The starting design was a 114-residue nanobody directed at a phosphopantetheine-binding protein, or one domain of it, from Actinomycetes. It sat against two helical stretches of the target and the loop between them. All structures and binding outcomes were computed, and none was measured. Both chains are numbered sequentially, without an antibody numbering scheme.

Target: MSAVMDRDEVFDVVTEVIAEILPAVAADQVTGRRTLAELGADSVDRVEIVVGILDRLGLAAPLAPFAAVPDLDALADLLTRLLREGGAS

Starting nanobody: QVQLVESGGGLVQAGGSLRLSCAASGSLSSFYFWGWYRQAPGKQRELVAAILDDGDTGYADSVKGRFTLSRDNAKNTVYLQMNSLKPEDTAVYYCNVYDTKRYWGQGTQVTVSS

Modelled complex:
């Protein structure tokens, strides 16, 4: 892994994890303005996706802030910020 | 720090039942994901069932209607009741909690003979 992933690379990880947990969702359906609920995720799916992404990125973070993100763009932005903060320490 | 202890695995004939238990030591925060994953030889680990802190539960499609997840708050324990077991349910079952970071149990073997 490079020192800091860029946001497009973070979004690729988001897309990969969504496809693993929601296999009916095609990669081209995963766009920044969409939500996990719109892609068919129930409440457990959404949490499993977030946790799976955190695992993939090697992040340790509480789950509560992720419940407030309005769309996949905001999700990727939050993840990117957490990666940069973790790398800065 | 969270430690997880699984129990209840074993060998059972197809159509039978098992009940897995996972007891947590330590404190969970107010927002967590607690459940069971399983891994068969040569396959990826997959979510079987999970419960959120608000009581919402989710199940893999392959186990819906056959498996039931419940929680006993007094014992800080989750249970997985597995009914109508099939040979394809054979796997090591892992208890898992996410609370700021992911914690895993050591796993318990479930073997379903035909």
């Amino acid at each position: 892994m490079s020192a800091v992933m860029d946001r497009d690379e973070v979004f690729d990880v988001v897309t990969e994890v969504i496809a693993e947990i929601l296999p009916a969702v095609a990669a081209d359906q995963v766009t920044g303005r969409r939500t996990l609920a719109e892609l068919g995720a129930d409440s457990v799916d959404r949490v499993e996706i977030v946790v799976g992404i955190l695992d993939r990125l090697g992040l340790a973070a509480p789950l509560a802030p992720f419940a407030a993100v309005p769309d996949l763009d905001a999700l990727a932005d939050l993840l990117t910020r957490l990666l940069r903060e973790g790398g800065a320490s | 720090q969270v430690q997880l202890v699984e129990s209840g695995g074993g060998l059972v004939q197809a159509g039978g039942s098992l009940r897995l238990s996972c007891a947590a030591s330590g404190s969970l925060s107010s927002f967590y994901f607690w459940g069971w994953y399983r891994q068969a030889p040569g396959k990826q680990r997959e979510l079987v069932a999970a419960i959120l802190d608000d009581g919402d539960t989710g199940y893999a499609d392959s186990v819906k209607g056959r498996f039931t997840l419940s929680r006993d708050n007094a014992k800080n324990t989750v249970y997985l009741q597995m009914n109508s077991l099939k040979p394809e349910d054979t796997a090591v079952y892992y208890c898992n909690v996410y609370d700021t970071k992911r914690y895993w149990g050591q796993g318990t073997q479930v073997t379903v003979s035909s």

In CDR1, F31 lay against target L63 and A64, and F33 against target V47 and E48, the latter also touching the binder's framework L47. In CDR2, L52 covered target S43, V44 and V47, while D56 hydrogen-bonded to that serine. In CDR3, Y98 rested on target V51, L54 and L63 and hydrogen-bonded to the backbone of target A61. T100 formed a main-chain hydrogen bond with the same alanine, and R102 made a salt bridge with target D55. Each mutant was compared with the template, the best design up to that point.

The first mutant, F to V at position 31 with R to L at position 102, was predicted to diminish binding. The short valine lost hold of target L63 and A64, the leucine exchanged the salt bridge for contact with target V51, and the binder shifted. Neither change could be blamed individually.

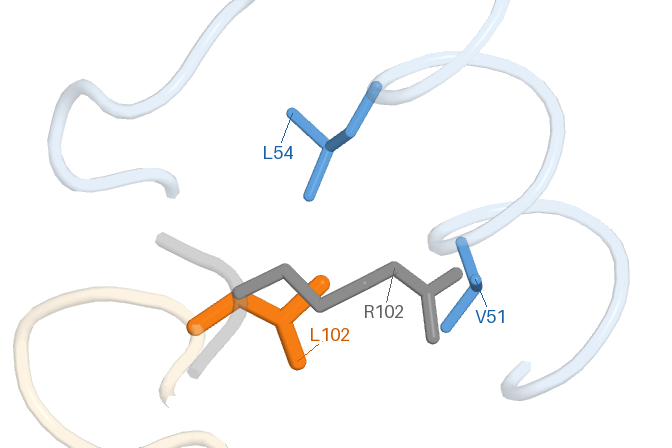
R to L at position 102 near target V51 and L54, with the old binder laid onto the new pose (old side chain gray, new orange, target residues blue). Only one of the repeated predictions is pictured each time, with dashes for its possible hydrogen bonds; the discussion ignores those that don't recur across predictions.

Changing F to M at position 33 and Y to L at position 98 was computed to be unfavorable. Methionine preserved the phenylalanine's contacts, but leucine, with no ring or hydroxyl, kept only target V51. Binder Y32 picked up target L63, while F31 lost its contacts and T100 its main-chain bond, suggesting that the tyrosine had helped seat its neighbors.

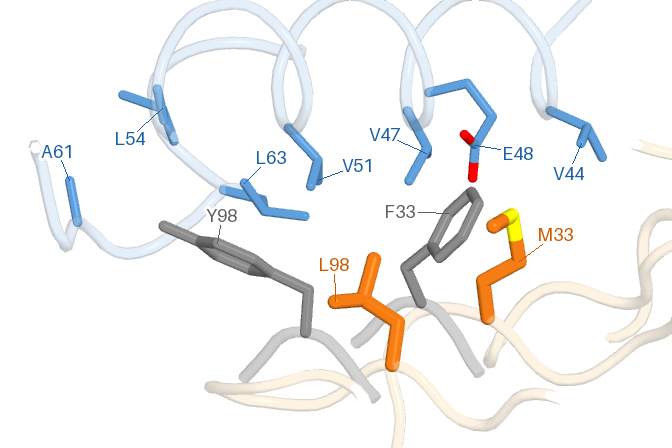
F to M at position 33 and Y to L at position 98, with target V47, E48, V51, L54, A61 and L63.

D to K at position 56, paired with Y to L at position 98, was predicted to be highly damaging. No reliable binding arrangement emerged. The pair removed the side chains that had hydrogen-bonded to target S43 and A61, possibly loosening both ends of the interface.

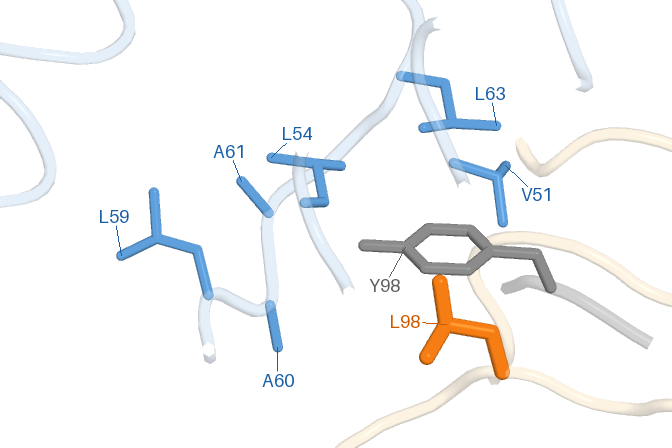
Y to L at position 98 beside target V51, L54, A61 and L63.

Combining F to N at position 33 with L to W at position 52 was predicted to diminish binding sharply, and the complex could not be modelled with confidence. Both original residues had covered target V47. Polar asparagine probably suited that surface poorly, and tryptophan may have been too bulky for the leucine's place.

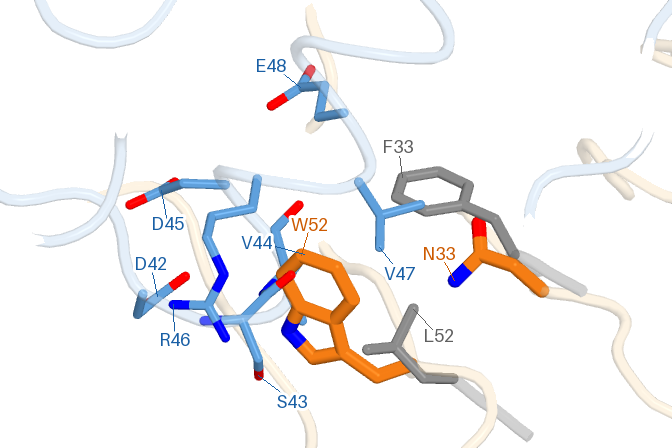
F to N at position 33 and L to W at position 52, laid onto the template's pose near target S43, V44, V47 and E48.

A to I at position 50 with Y to F at position 98 was computed to be unfavorable. Isoleucine reached target V44 and E48, where alanine had only grazed the valine. Binder F33 traded target E48 for V51, and T100 gained target P62. Phenylalanine kept the tyrosine's nonpolar contacts but could not bond to target A61, a loss that may have outweighed the added packing.

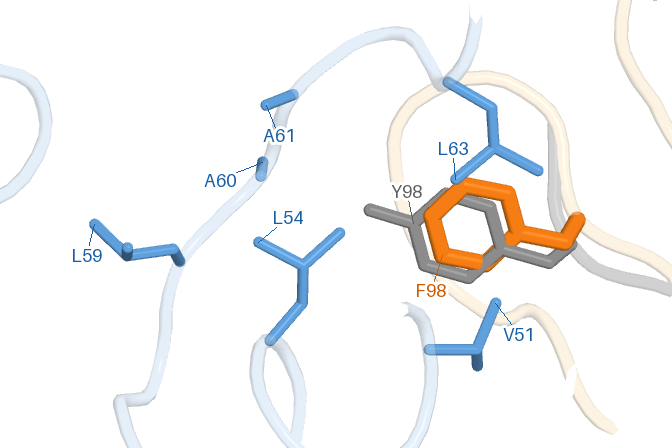
Y to F at position 98 among target V51, L54, A61 and L63.

On its own, F to L at position 31 was predicted to be tolerated, leaving binding about the same. The leucine made no stable contact, so the ring's hold on target L63 and A64 appeared dispensable. The template was retained.

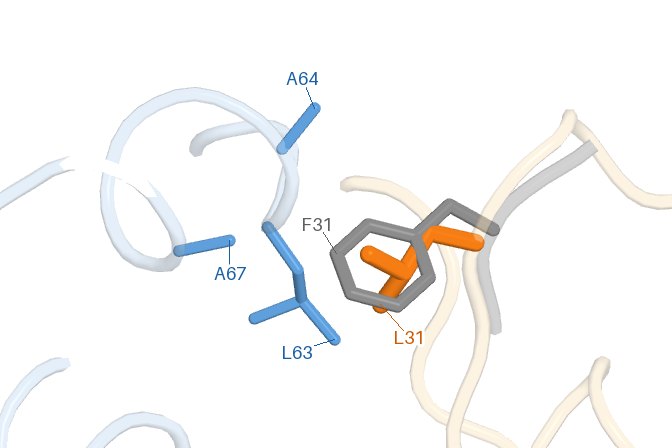
F to L at position 31 near target L63, A64 and A67.

L to M at position 52 together with R to E at position 102 was predicted to be severely damaging, and left the binder without a credible placement. Glutamate put a negative charge where arginine had paired with target D55, which could have caused repulsion. The flexible methionine may also have fitted target V44 and V47 less well than leucine.

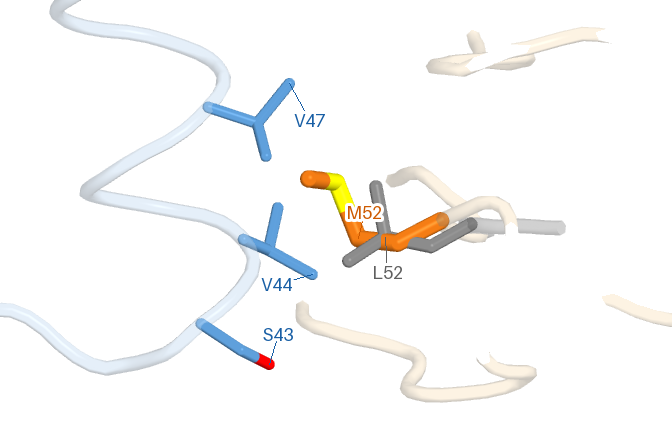
L to M at position 52, laid onto the template's pose beside target S43, V44 and V47.

R to Q at position 102 was predicted to boost binding, and this mutant became the template. The neutral glutamine gave up the salt bridge to target D55 and lay against target V51 instead. Exposed salt bridges often contribute little because water competes for both charges, which may explain why this one was expendable.

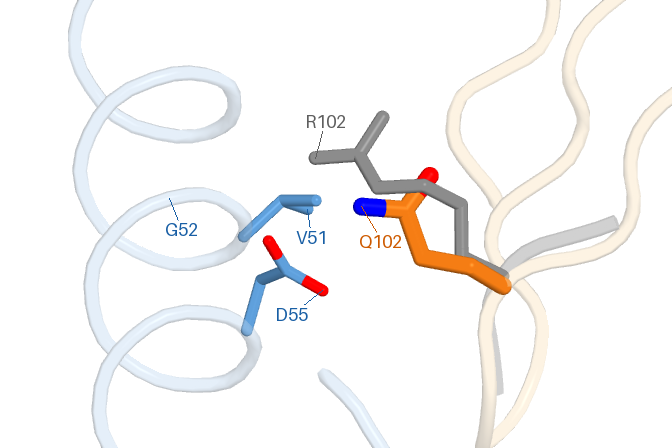
R to Q at position 102 with target V51, G52 and D55.

The mutant carrying F to S at position 31 and D to P at position 56 was computed to be strongly unfavorable. Contact with target A64 and the hydrogen bond to target S43 both disappeared without replacement. Proline also restricts the backbone and may have distorted CDR2.

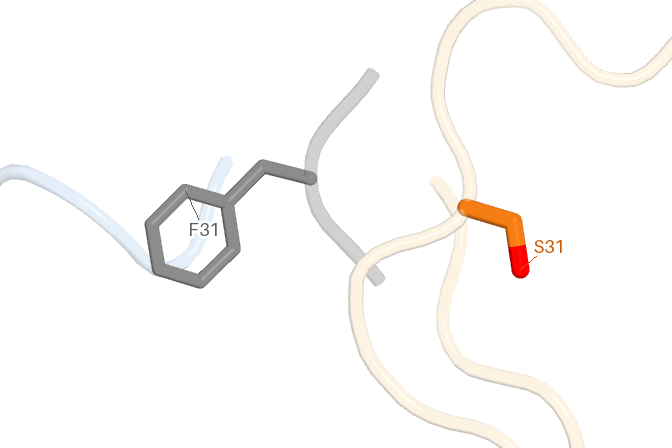
F to S at position 31, with the old binder laid onto the new pose and no target residue near enough to draw.

A large drop in binding was predicted for F to I at position 31 with K to L at position 101. The complex became too uncertain to interpret. The original residues had only touched target A64 and brushed target A60, respectively, so their contacts did not explain the size of the effect.

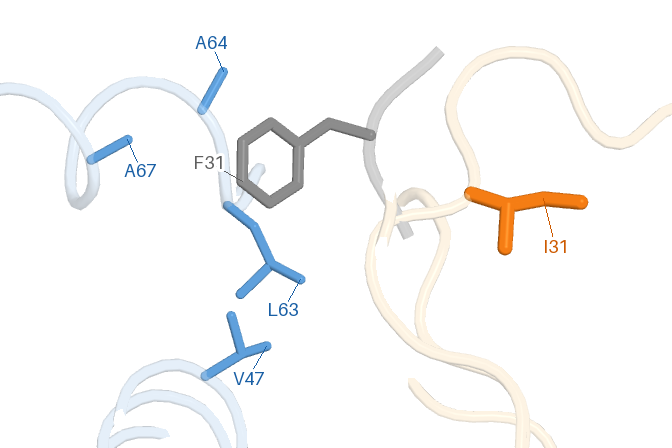
F to I at position 31, laid onto the template's pose near target L63, A64 and A67.

F to W at position 31 was predicted to be damaging. The larger ring lost target A64 and found no lasting partner. Binder Y32 gained target L63 and T100 gained target P62, but Y98 lost target L54, so the cost may have come from disturbing nearby packing.

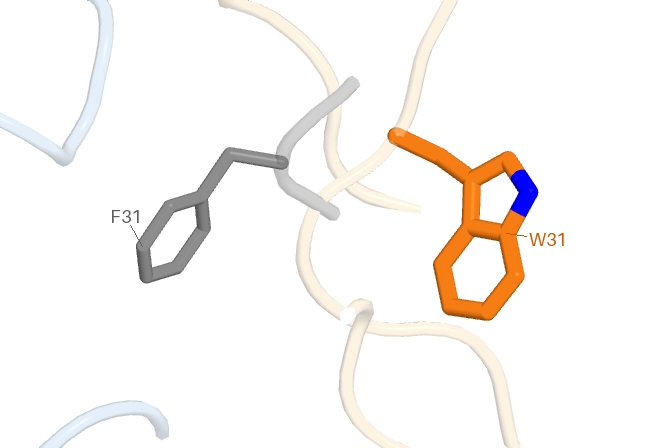
F to W at position 31, with the old binder laid onto the new pose and no target residue within drawing range.

Changing F to V at position 33 and T to F at position 100 was predicted to diminish binding greatly. Valine kept target V47 but no longer reached E48. The new phenylalanine maintained the contacts with target A61, including the main-chain bond, and added P62. Reduced coverage of the helix was a plausible cause, although the changes were not separated.

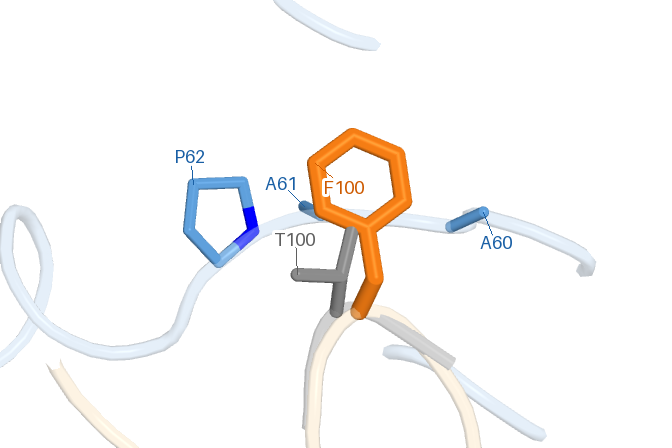
T to F at position 100 alongside target A60, A61 and P62.

D to S at position 56 with Y to H at position 98 was computed to be very unfavorable, yielding no dependable model of the complex. Serine might have fallen short of target S43, while histidine, smaller and more polar than tyrosine, probably matched target V51, L54 and L63 poorly.

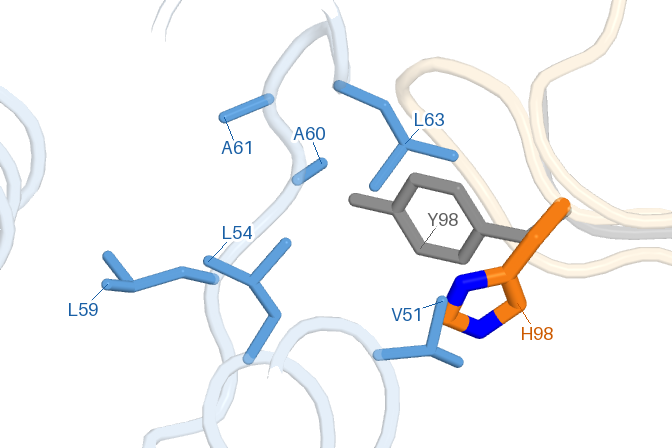
Y to H at position 98, laid onto the template's pose among target V51, L54, A61 and L63.

Y to V at position 98 and T to I at position 100 were together predicted to be highly damaging. The binder's position was unresolved. Isoleucine could in principle have kept the main-chain bond to target A61, but valine had neither the tyrosine's reach nor its hydroxyl, making it the likelier cause.

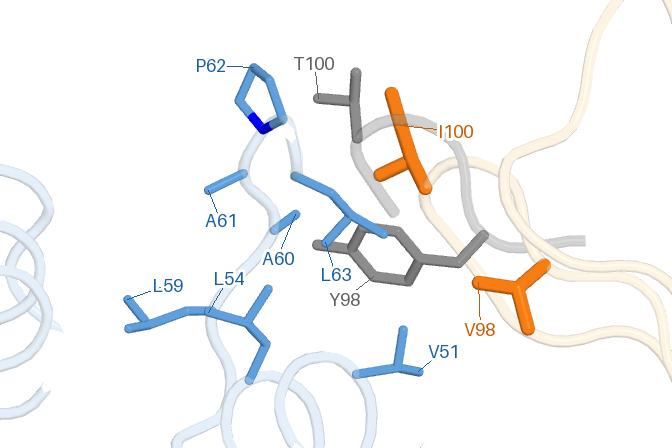
Y to V at position 98 and T to I at position 100, with target V51, L54, A61, P62 and L63.

Pairing L to I at position 52 with Y to N at position 98 was predicted to diminish binding steeply, with no convincing complex. The first change preserved the nonpolar character facing target V44 and V47, whereas the second offered a short polar amide to the hydrophobic patch that tyrosine had covered.

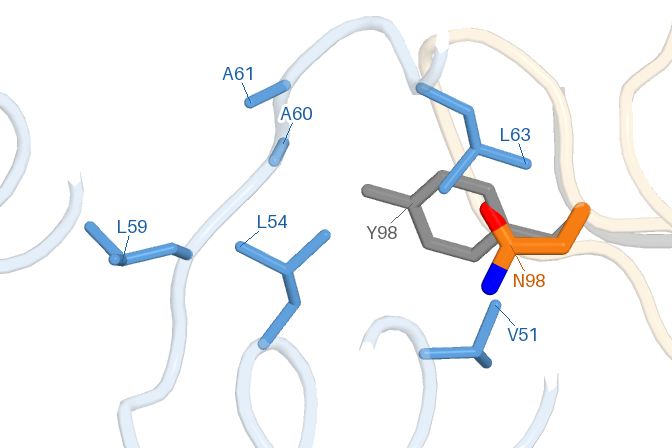
Y to N at position 98, laid onto the template's pose near target V51, L54, A61 and L63.

L to I at position 52, this time with D to S at position 53, was computed to be favorable, and both changes entered the template. Isoleucine kept target S43, V44 and V47, and binder F33 extended onto target V51. Position 53 had no consistent contact before or after. Better packing or one less negative charge near an acidic target could have accounted for the gain. The result also implicated the asparagine in the preceding mutant.

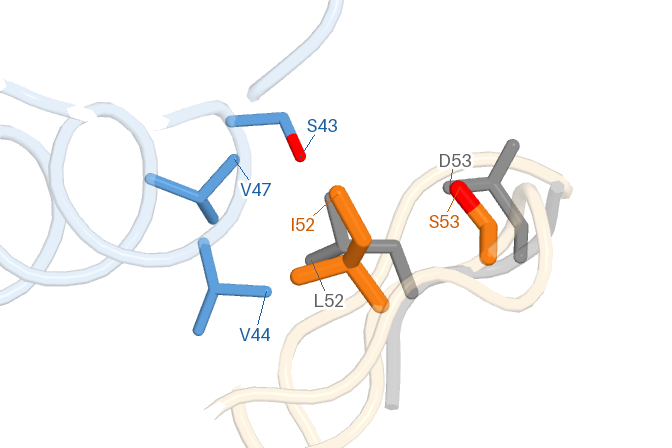
L to I at position 52 and D to S at position 53, with target S43, V44 and V47.

Y to L at position 32 with G to A at position 58 was predicted to be severely damaging, and no trustworthy arrangement was found. The original residues had only skimmed target L63 and V44, respectively, and such slight contacts left the result unexplained.

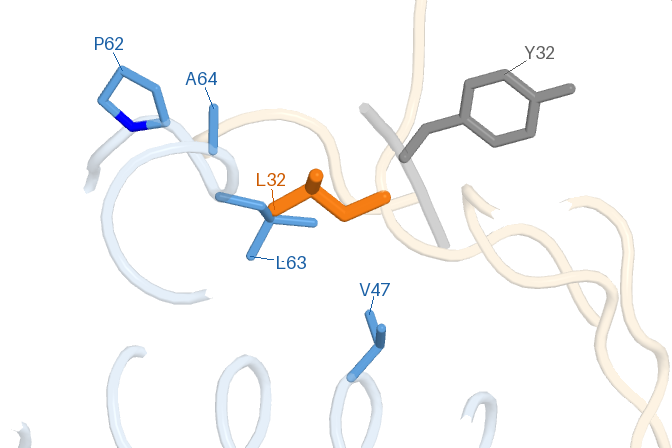
Y to L at position 32, laid onto the template's pose near target V47, P62, L63 and A64.

The single change Y to W at position 98 was computed to be strongly unfavorable. The binder could not be placed with confidence. Tryptophan is aromatic and can donate a hydrogen bond, but its wider ring probably could not both fit among target V51, L54 and L63 and reach the A61 backbone as tyrosine had.

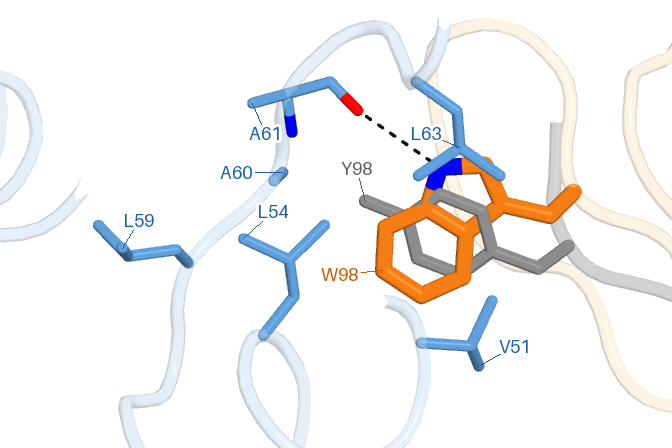
Y to W at position 98 amid target V51, L54, A61 and L63.

F to W at position 33 with D to A at position 56 was predicted to be advantageous, and both changes were kept. Tryptophan retained target V47, E48 and V51 and added V44. Alanine gave up the hydrogen bond and only brushed target S43 and V44, while binder L47 lost target E48. Broader coverage of the helix and removal of another negative charge may each have contributed.

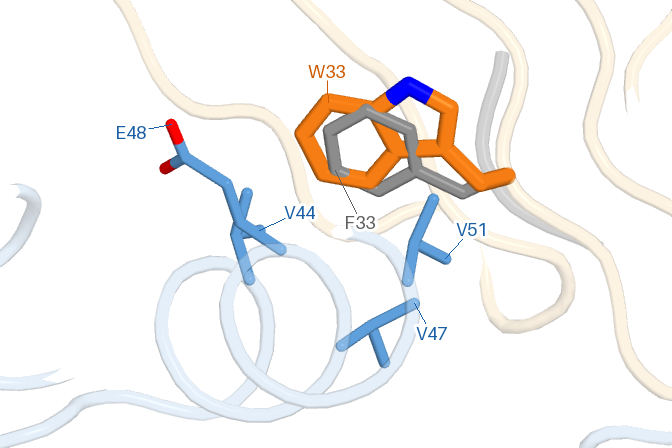
F to W at position 33 against target V44, V47, E48 and V51.

This mutant was the best design overall, with a confidently modelled interface and far better predicted binding than the start. It carried W33, I52, S53, A56 and Q102.

Final nanobody: QVQLVESGGGLVQAGGSLRLSCAASGSLSSFYWWGWYRQAPGKQRELVAAIISDGATGYADSVKGRFTLSRDNAKNTVYLQMNSLKPEDTAVYYCNVYDTKQYWGQGTQVTVSS

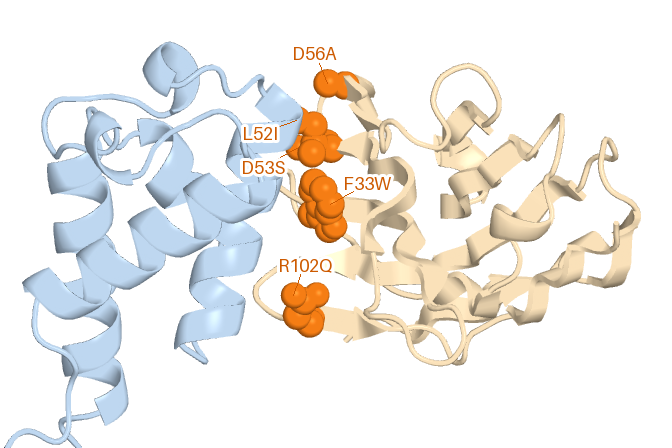
The whole final complex, with the target pale blue, the binder pale orange and the side chains that differ from the start as orange spheres.

Overall, the predictions favored a binder that covered the target's nonpolar surface and hydrogen-bonded to its loop backbone. Tyrosine at binder position 98 did both, contacting target V51, L54 and L63 and bonding to A61, and every mutant that replaced it fared worse. T100 supplied a further main-chain bond to that alanine. The helix bearing target V44, V47, E48 and V51 was best served by a large aromatic residue at binder position 33 and a branched aliphatic one at 52. Neutral glutamine was preferred to arginine at 102, and the best design had small uncharged residues at 53 and 56, so neither the salt bridge to target D55 nor the hydrogen bond to target S43 appeared essential. At the edge, binder position 31 accepted phenylalanine or leucine. The predictions argued against tryptophan at 31 or 98 and, less directly because these came in paired changes, against small or polar residues at 33, bulk at 52, proline at 56 and a negative charge facing target D55.